An antibody Fv against an archaeal ArsR family regulator

The starting design is an antibody Fv that lies across a mostly helical surface of its target, gripping mainly with its heavy chain. The target is an ArsR family transcriptional regulator from a Candidatus Bathyarchaeota archaeon, possibly a single domain of it. All structures and outcomes here are computed, and none has been confirmed by experiment.

Target sequence: MGSKELRELLQHYYRRTIIRFCMEPRTFQEIVDHLAERAGIERGLAHVLAAEHLAILEERKAVKPTDGRWAATEEAIQALKK

Starting design: VH: QVQLVQSGAEVKKPGSSVKVSCKASGGTIKYNFVSWVRQAPGQGLEWMGWIFMRFGDTNYAQKFQGRVIITADESSNTAYMELNSLKSEDTAVYYCAKSRFLDDYLYIDEFNGAFDIWGQGTMVTVSS VL: DIVLTQTPLSLPVSLGDQASISCRSSQSILDIYGEDQFHWYLQKPGQSPKLLIYKASNRESGVPDRFSGSGSGTDFTLKISRVEAEDLGVYFCSQADPTGVLTFGAGTKLELK

Backbone model:
Amino acid sequence: MGSKELRELLQHYYRRTIIRFCMEPRTFQEIVDHLAERAGIERGLAHVLAAEHLAILEERKAVKPTDGRWAATEEAIQALKK
Amino acid sequence: QVQLVQSGAEVKKPGSSVKVSCKASGGTIKYNFVSWVRQAPGQGLEWMGWIFMRFGDTNYAQKFQGRVIITADESSNTAYMELNSLKSEDTAVYYCAKSRFLDDYLYIDEFNGAFDIWGQGTMVTVSS
Amino acid sequence: DIVLTQTPLSLPVSLGDQASISCRSSQSILDIYGEDQFHWYLQKPGQSPKLLIYKASNRESGVPDRFSGSGSGTDFTLKISRVEAEDLGVYFCSQADPTGVLTFGAGTKLELK
């Protein structure tokens, strides 16, 4: 997982929004609520998008799970600053 | 290749509950939606709800809200569907199905409601 | 919930015929990216449903090119250019709305005359 691939992953508005919010550890429900509020989208849609995008972020190690919460990795935080 | 194997047929009395399992083999379904869909004899397909395996997030069809409970055990790669307060109208084959793989992540901006792998079905008969 | 209306409910054919199955949505299912979360399944006798077409027009891997899907928004069509014996069964259309709610059409039985 290179820094260029990670920067490309984080160009998507929803993934970028999740990473910023997960600079502090967040539960899945908190991520859903944040995405709905921040992106101005219906909560039903926010549920689906949060599941799909958080799954991608976890798979690509842009977030790490700890005790039912997700926190942005240092690599993701650095990629976001570019 | 992922395969979904469901628990065996069940015969139930009205008013009881049934819990059907759906175990994935040949690969993980950790990052998939798993839907439950039923089919009464000679009838069409009826969506009951789904779960996103990794996060345990569920969505239920309005018709089944309050009667259906969909759960997942990620460690055993298994989803479950429990239907309570059974009636004779609940006699059906119950299928599980998983969503398509997420390998096109750059273009995911909506729910991908296509289900590519289906279990073999579980016949549930509700009779007095 | 969105209602999908399939026509016809029964479609008797001879082998080699062209077949056409319609599915109409009670409201537009076109998403904000111009794509329809609309799908076709085939269920052969005694079998589980099998995905044929996803997102209105994309053939699933292993599906012969005699199958084609078209349409957008509210009106969708599945065509089989030359029906073969293995194509017989019940065809279901399906949609997912943006909130993740799924519905199915009632099915179209493709059967020999």

Numbering runs sequentially along each chain, and binder residues are marked heavy or light. Heavy CDR-H1 and CDR-H2 cover the target helix from His47 to Glu59, while CDR-H3 reaches target Leu9, His12, Arg15 and Arg60. Light Thr99 rests against target Gly44. Each candidate is built on, and compared with, the best design so far, called the reference.

Does light Ile32 to Val enhance predicted affinity over the reference? No, it is comparable. Neither side chain makes lasting contact with the target from this CDR-L1 position, so removing a methyl group seems to matter little. The reference stays.

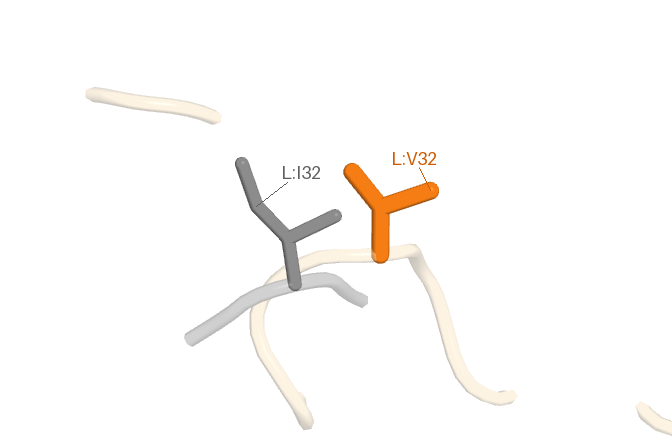
Light Ile32 to Val, with the old side chain gray and the new one orange; target residues, blue in the close-ups, are too distant to appear here. The close-ups each come from a single predicted structure, whose polar contacts are dashed; a bond that most other predictions lack is treated as absent in the text.

Following heavy Phe55 to Met, how does the binder compare with the reference? It is predicted to bind far worse. In CDR-H2, the phenylalanine nestles among target Phe28, Ala51, Leu54, Ala55 and Trp70, whereas the methionine candidate cannot be placed reliably. This hydrophobic patch probably needs a broad, rigid ring that a flexible chain cannot imitate.

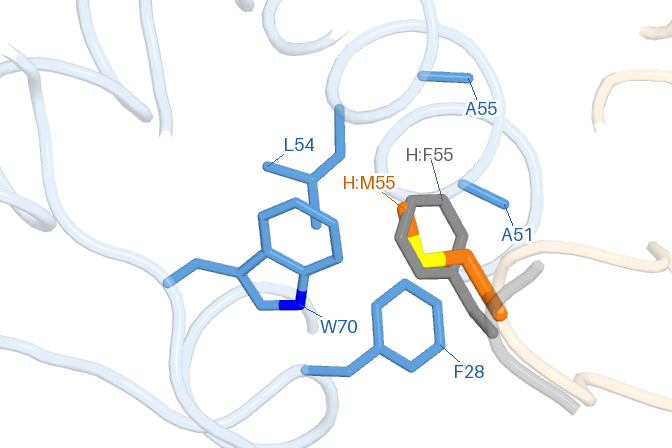
Heavy Phe55 to Met beside target Phe28, Ala51, Leu54, Ala55 and Trp70.

Do heavy Phe33 to Asp, heavy Asp109 to Gly and light Thr99 to Lys strengthen, weaken or preserve binding? They weaken it greatly, by this estimate. Originally, heavy Phe33 lies against target Glu52, heavy Asp109 hydrogen bonds to target His12, and light Thr99 meets target Gly44. The candidate has no dependable pose. An aspartate near Glu52 could be repelled, but no substitution can be blamed individually.

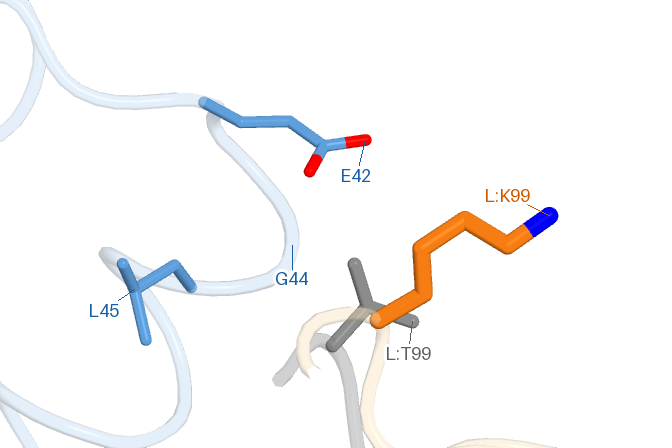
Light Thr99 to Lys, laid onto the earlier design's pose near target Glu42, Gly44 and Leu45.

Does light Pro98 to Asn leave the target more firmly bound? Yes, more firmly in the model. The CDR-L3 proline only grazes target Leu45 and Val48, while asparagine forms a hydrogen bond with Leu45, backbone to backbone. Replacing proline frees a backbone NH and loosens the loop, which may allow this bond. Heavy Ile108 also settles against target His53, though light Thr99 leaves Gly44. This candidate becomes the reference.

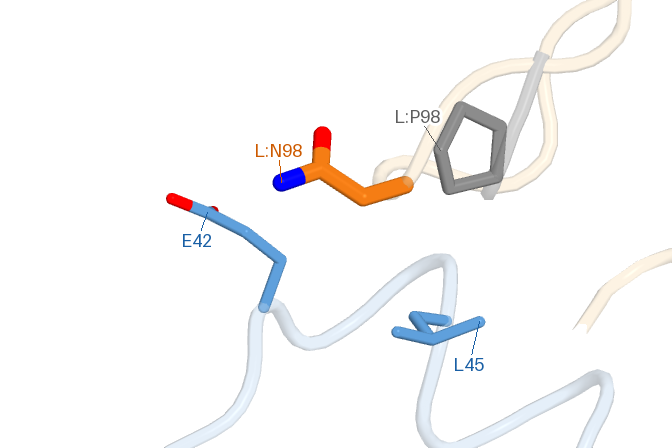
Light Pro98 to Asn near target Glu42 and Leu45.

Can heavy Tyr31 to Glu, Phe55 to Arg and Tyr105 to Val, with light Gly100 to Asn, be made without losing binding? No, predicted binding drops sharply, and the pose becomes uncertain. In the reference, heavy Tyr31 covers target Ala55 and Glu59 and hydrogen bonds to Glu58. Heavy Tyr105 leans on target Leu9 and Ile56, while light Gly100 has only glancing contacts. Putting a charge in the hydrophobic site of heavy Phe55 could be enough, but the effects are not separated.

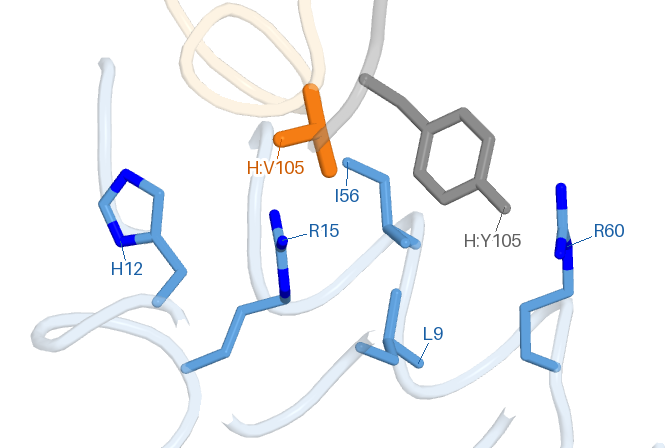
Heavy Tyr105 to Val, laid onto the earlier design's pose among target Leu9, His12, Arg15, Ile56 and Arg60.

Does a candidate with heavy Asp57 to Ser, heavy Asp109 to Asn and light Ile32 to Val retain, exceed or fall short of the reference's binding? It is predicted to exceed it. Heavy Ser57 keeps the contact with target Phe28 and the hydrogen bond to His47, heavy Asn109 keeps the bond to target His12, and light Val32 stays clear. Since the valine made little difference alone, shedding negative charge near a glutamate-rich surface is a plausible explanation. All three substitutions enter the reference.

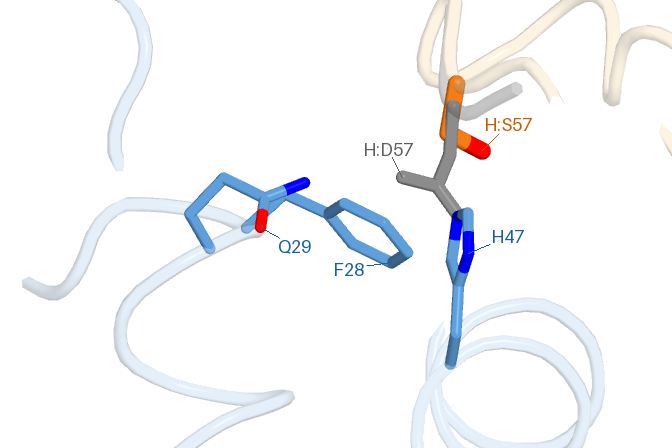
Heavy Asp57 to Ser beside target Phe28, Gln29 and His47.

Does heavy Phe101 to Asp show enhanced affinity? No, the computed affinity is comparable. Neither residue engages the target from this part of CDR-H3, which may be why so drastic a change is tolerated. The reference keeps phenylalanine.

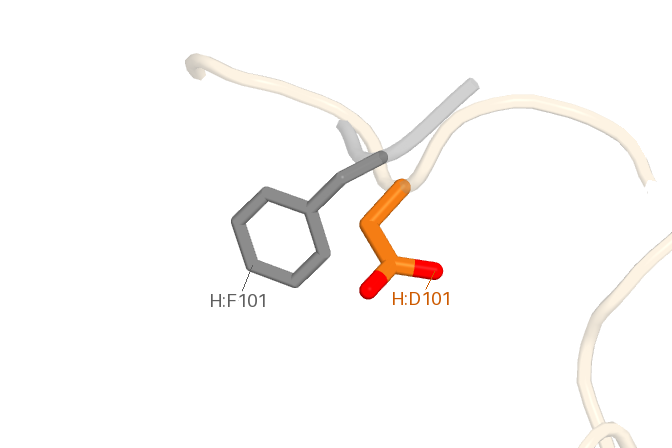
Heavy Phe101 to Asp, with no target residue near enough to be drawn.

Following heavy Tyr31 to Lys, Phe55 to Val and Tyr105 to Leu, with light Gly100 to Ala, how does the binder fare? It is expected to bind far worse, and no trustworthy pose emerges. Light Gly100 merely brushes target Val48, but the heavy substitutions remove the rings that meet target Glu58, Trp70 and Arg60, respectively. Valine and leucine are hydrophobic yet probably cover too little surface, although the individual costs are unknown.

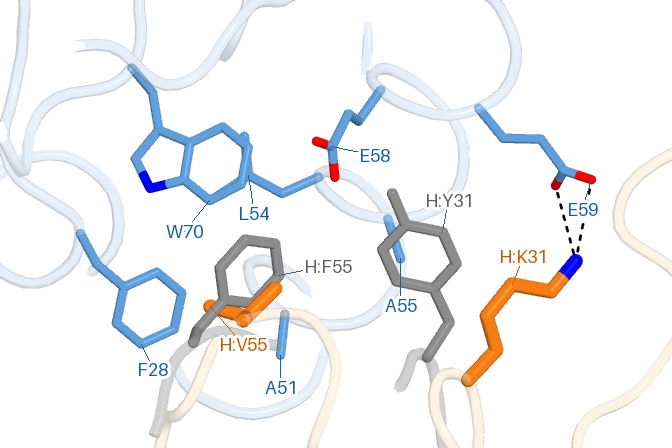
Heavy Phe55 to Val and Tyr31 to Lys near target Phe28, Ala55, Glu58, Glu59 and Trp70.

Do heavy Phe33 to Asn, Phe52 to Ile and Ser57 to Val strengthen, weaken or preserve binding? They weaken it, by this estimate. Heavy Asn33 gives up the ring's contacts with target Val48 and Glu52. Heavy Ile52 only skims target Ala51, where phenylalanine covered Ala51 and Ala55. Heavy Val57 still meets target Phe28 and His47 but loses the hydrogen bond. The pose shifts, and heavy Trp50 leaves target Val48, suggesting that these residues together seat the binder on the helix.

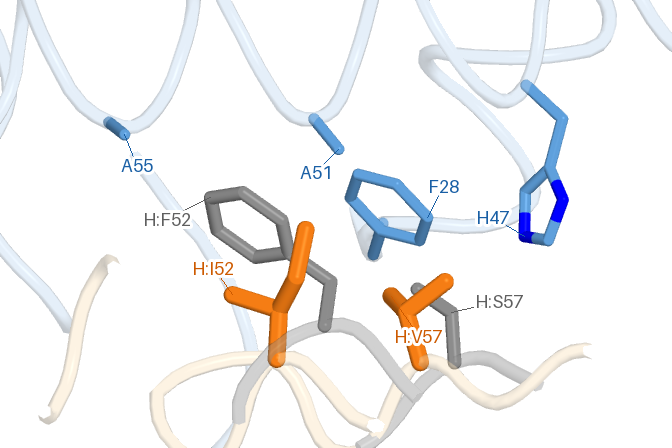
Heavy Ser57 to Val and Phe52 to Ile against target Phe28, His47, Ala51 and Ala55.

Do heavy Arg54 to Ile, Ile108 to Thr and Phe111 to Leu leave the target more firmly held? No, less firmly in the model. Heavy Ile54 touches target Glu58 and Trp70 but cannot form arginine's salt bridge to Glu58. Heavy Thr108 loses backbone hydrogen bonds to target His12 and His53. Heavy Leu111 keeps target Val48 and adds Leu49 and a backbone bond to Glu52, while heavy Lys30 pairs with Glu58. These gains apparently fail to cover the losses.

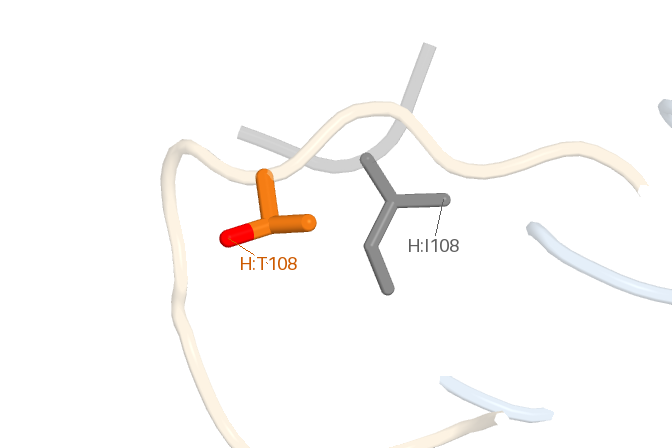
Heavy Ile108 to Thr, with the old binder laid onto the new pose and no target residue close enough to show.

Can heavy Leu106 to Phe be made without losing binding? Yes, binding is predicted to hold steady. Both side chains only brush target Glu8, His12 and Arg15 from CDR-H3, so the ring seems to find nothing further to grip. The reference keeps leucine.

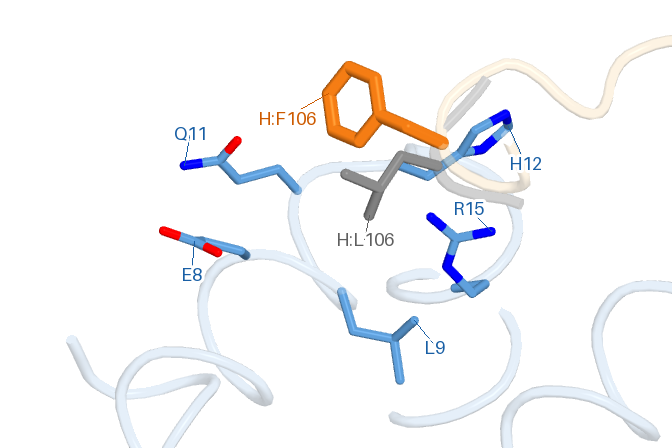
Heavy Leu106 to Phe near target Glu8, Leu9, Gln11, His12 and Arg15.

With heavy Ile108 to Thr, heavy Asn112 to Ala and light Glu35 to Asn, does the candidate retain, exceed or fall short of the reference's binding? It exceeds it in the prediction. Heavy Thr108 again gives up the bonds to target His12 and His53, heavy Ala112 loses a backbone bond to target Glu52, and light position 35 remains out of contact. Elsewhere, heavy Phe33 gains target Ala51, heavy Leu106 gains Leu9, and light Val32 gains Tyr14. The substituted residues' own contacts do not explain the improvement, though resettled loops or reduced negative charge might. This candidate becomes the reference.

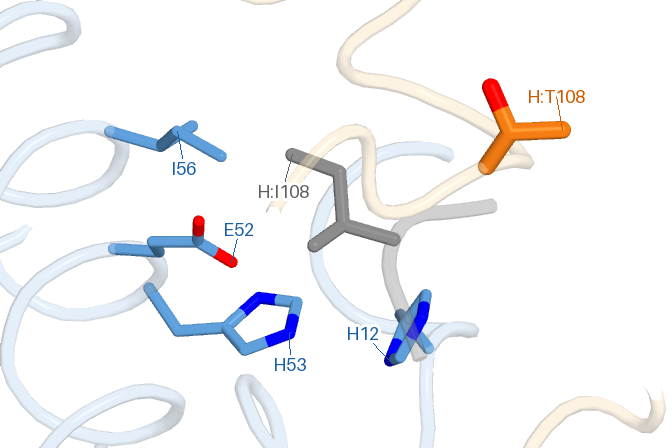
Heavy Ile108 to Thr near target His12, Glu52, His53 and Ile56.

Do light Gln37 to Leu, Thr99 to Ser and Val101 to Ser enhance affinity? No, predicted affinity is comparable. Light positions 37 and 101 stay off the target, and light Ser99 trades contact with target Glu42 for a faint touch on Gly44 and Leu45. Light Asn98 regains its bond to Leu45, which had lapsed, while light Tyr33 loses target Leu49 and His53. These changes may cancel, and the reference stays.

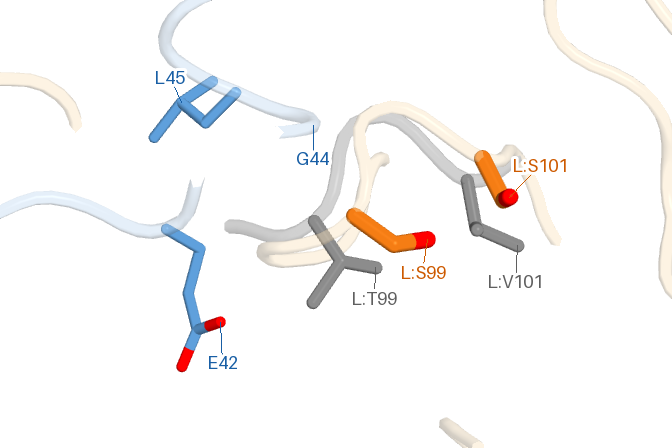
Light Thr99 to Ser and Val101 to Ser near target Glu42, Gly44 and Leu45.

Following heavy Thr28 to Ser, Lys30 to Arg and Glu110 to Leu, with light Ala96 to Leu, how does the binder compare? It is predicted to bind better. Heavy Arg30 forms a salt bridge with target Glu58, which lysine scarcely reached. Heavy Leu110 rests against target Leu49, replacing a glutamate that sat near the like-charged Glu52. Heavy position 28 and light position 96 make no lasting contact. Heavy Phe101 now meets target Glu52, Ala55 and Ile56, though some other contacts fade. Better charge matching and hydrophobic packing may both contribute, and all four substitutions are carried forward.

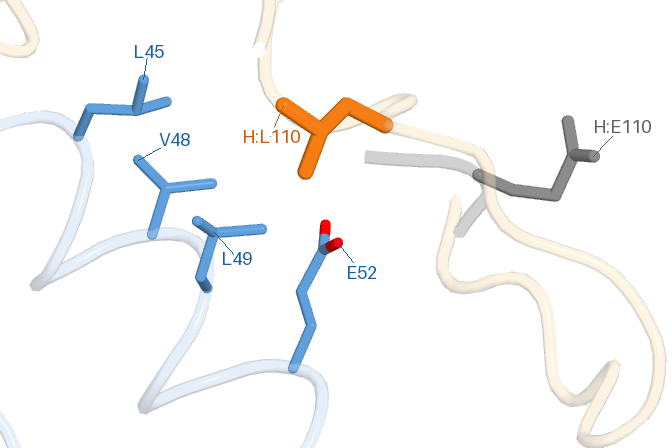
Heavy Glu110 to Leu among target Leu45, Val48, Leu49 and Glu52.

Does heavy Arg54 to Lys strengthen, weaken or preserve binding? It weakens it, by this estimate. Lysine keeps the salt bridge to target Glu58, but heavy Arg30 loses its own, heavy Phe101 leaves target Glu52, and light Val32 leaves Leu45. Positive charge alone seems insufficient, and arginine's reach and flat tip may help position the binder.

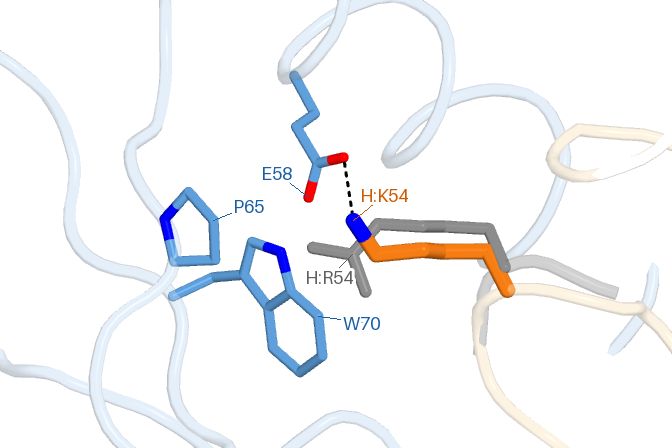
Heavy Arg54 to Lys beside target Glu58, Pro65 and Trp70.

Do heavy Tyr31 to Trp, Phe55 to Ile and Tyr105 to Phe leave the target more firmly bound? No, far less firmly in the model. Heavy Trp31 keeps target Ala55 but loses Glu59 and the hydrogen bond to Glu58. Heavy Ile55 reaches target Phe28 and Trp70 but no longer Ala51, Leu54 or Ala55. Heavy Phe105 keeps target Arg60 while losing Glu5, Glu8, Leu9 and the backbone bond to Arg15. Each site thins out, so the cost may be shared.

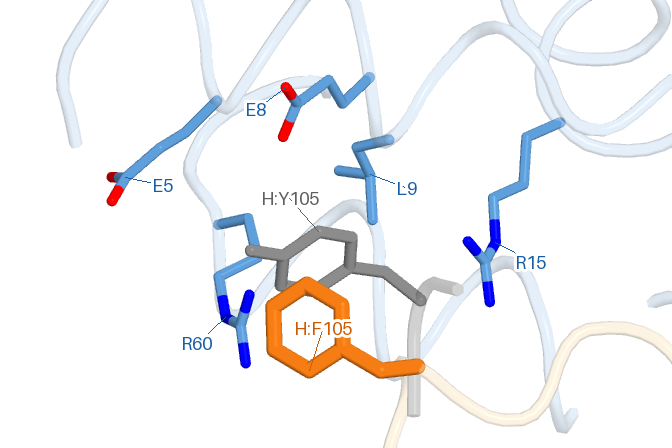
Heavy Tyr105 to Phe among target Glu5, Glu8, Leu9, Arg15 and Arg60.

Can heavy Arg54 to Tyr be made without losing binding? No, binding is expected to drop. Tyrosine lies against target Glu58 and Trp70 and hydrogen bonds to Glu58, but the salt bridge is gone, as is the bond from heavy Tyr31 to Glu58. Together with the lysine result, this suggests that the site prefers both arginine's charge and its shape.

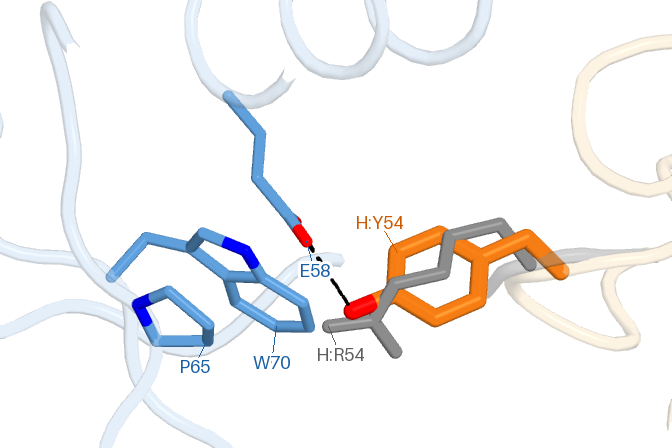
Heavy Arg54 to Tyr beside target Glu58, Pro65 and Trp70.

Does heavy Phe52 to Leu retain, exceed or fall short of the reference's binding? It falls far short in the prediction. Leucine keeps target Ala51 but misses Ala55, and heavy Ser57 loses its hydrogen bond to target His47. The small alanines probably leave a flat stretch of helix that a ring spans better than leucine or the earlier isoleucine.

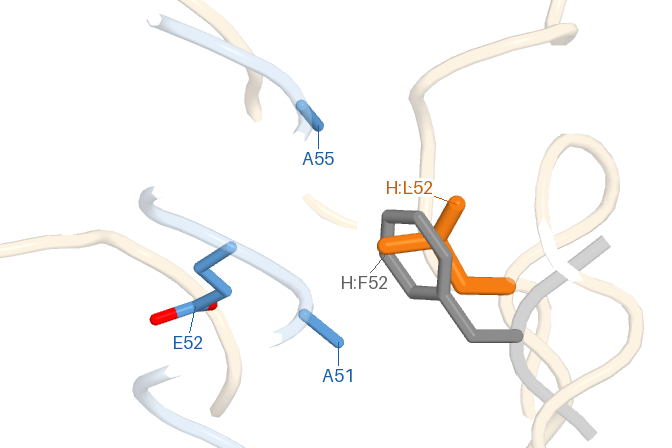
Heavy Phe52 to Leu against target Ala51, Glu52 and Ala55.

The best design overall is the candidate that introduced heavy Ser28, Arg30 and Leu110 and light Leu96. It inherits heavy Ser57, Thr108, Asn109 and Ala112 and light Val32, Asn35 and Asn98. Its interface is modelled with confidence, and its predicted binding is far better than at the start.

Final design: VH: QVQLVQSGAEVKKPGSSVKVSCKASGGSIRYNFVSWVRQAPGQGLEWMGWIFMRFGSTNYAQKFQGRVIITADESSNTAYMELNSLKSEDTAVYYCAKSRFLDDYLYTNLFAGAFDIWGQGTMVTVSS VL: DIVLTQTPLSLPVSLGDQASISCRSSQSILDVYGNDQFHWYLQKPGQSPKLLIYKASNRESGVPDRFSGSGSGTDFTLKISRVEAEDLGVYFCSQLDNTGVLTFGAGTKLELK

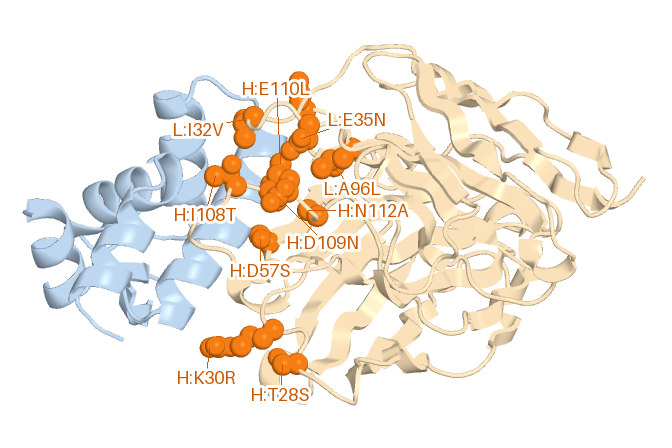
The final complex, with the target pale blue, the binder pale orange and side chains that differ from the start as orange spheres.

The predictions favor aromatic rings on the target's central helix, with heavy Phe52 across Ala51 and Ala55, and heavy Phe55 in the patch bordered by Phe28 and Trp70. They also favor arginine at heavy position 54, facing target Glu58. Single substitutions support all three. Heavy Tyr31 and Tyr105 look worth keeping for their packing and hydrogen bonds, although they were only changed together with heavy Phe55.

Around this core, the predictions favor a flexible backbone at light position 98. On evidence from combined substitutions, they also favor heavy Arg30 near target Glu58, a hydrophobic heavy residue 110 against target Leu49, and neutral hydrogen bonding residues at heavy positions 57 and 109, facing target His47 and His12. They argue against replacing the central rings with aliphatic side chains, exchanging heavy Arg54 even for lysine, and probably against placing acidic residues near target Glu52.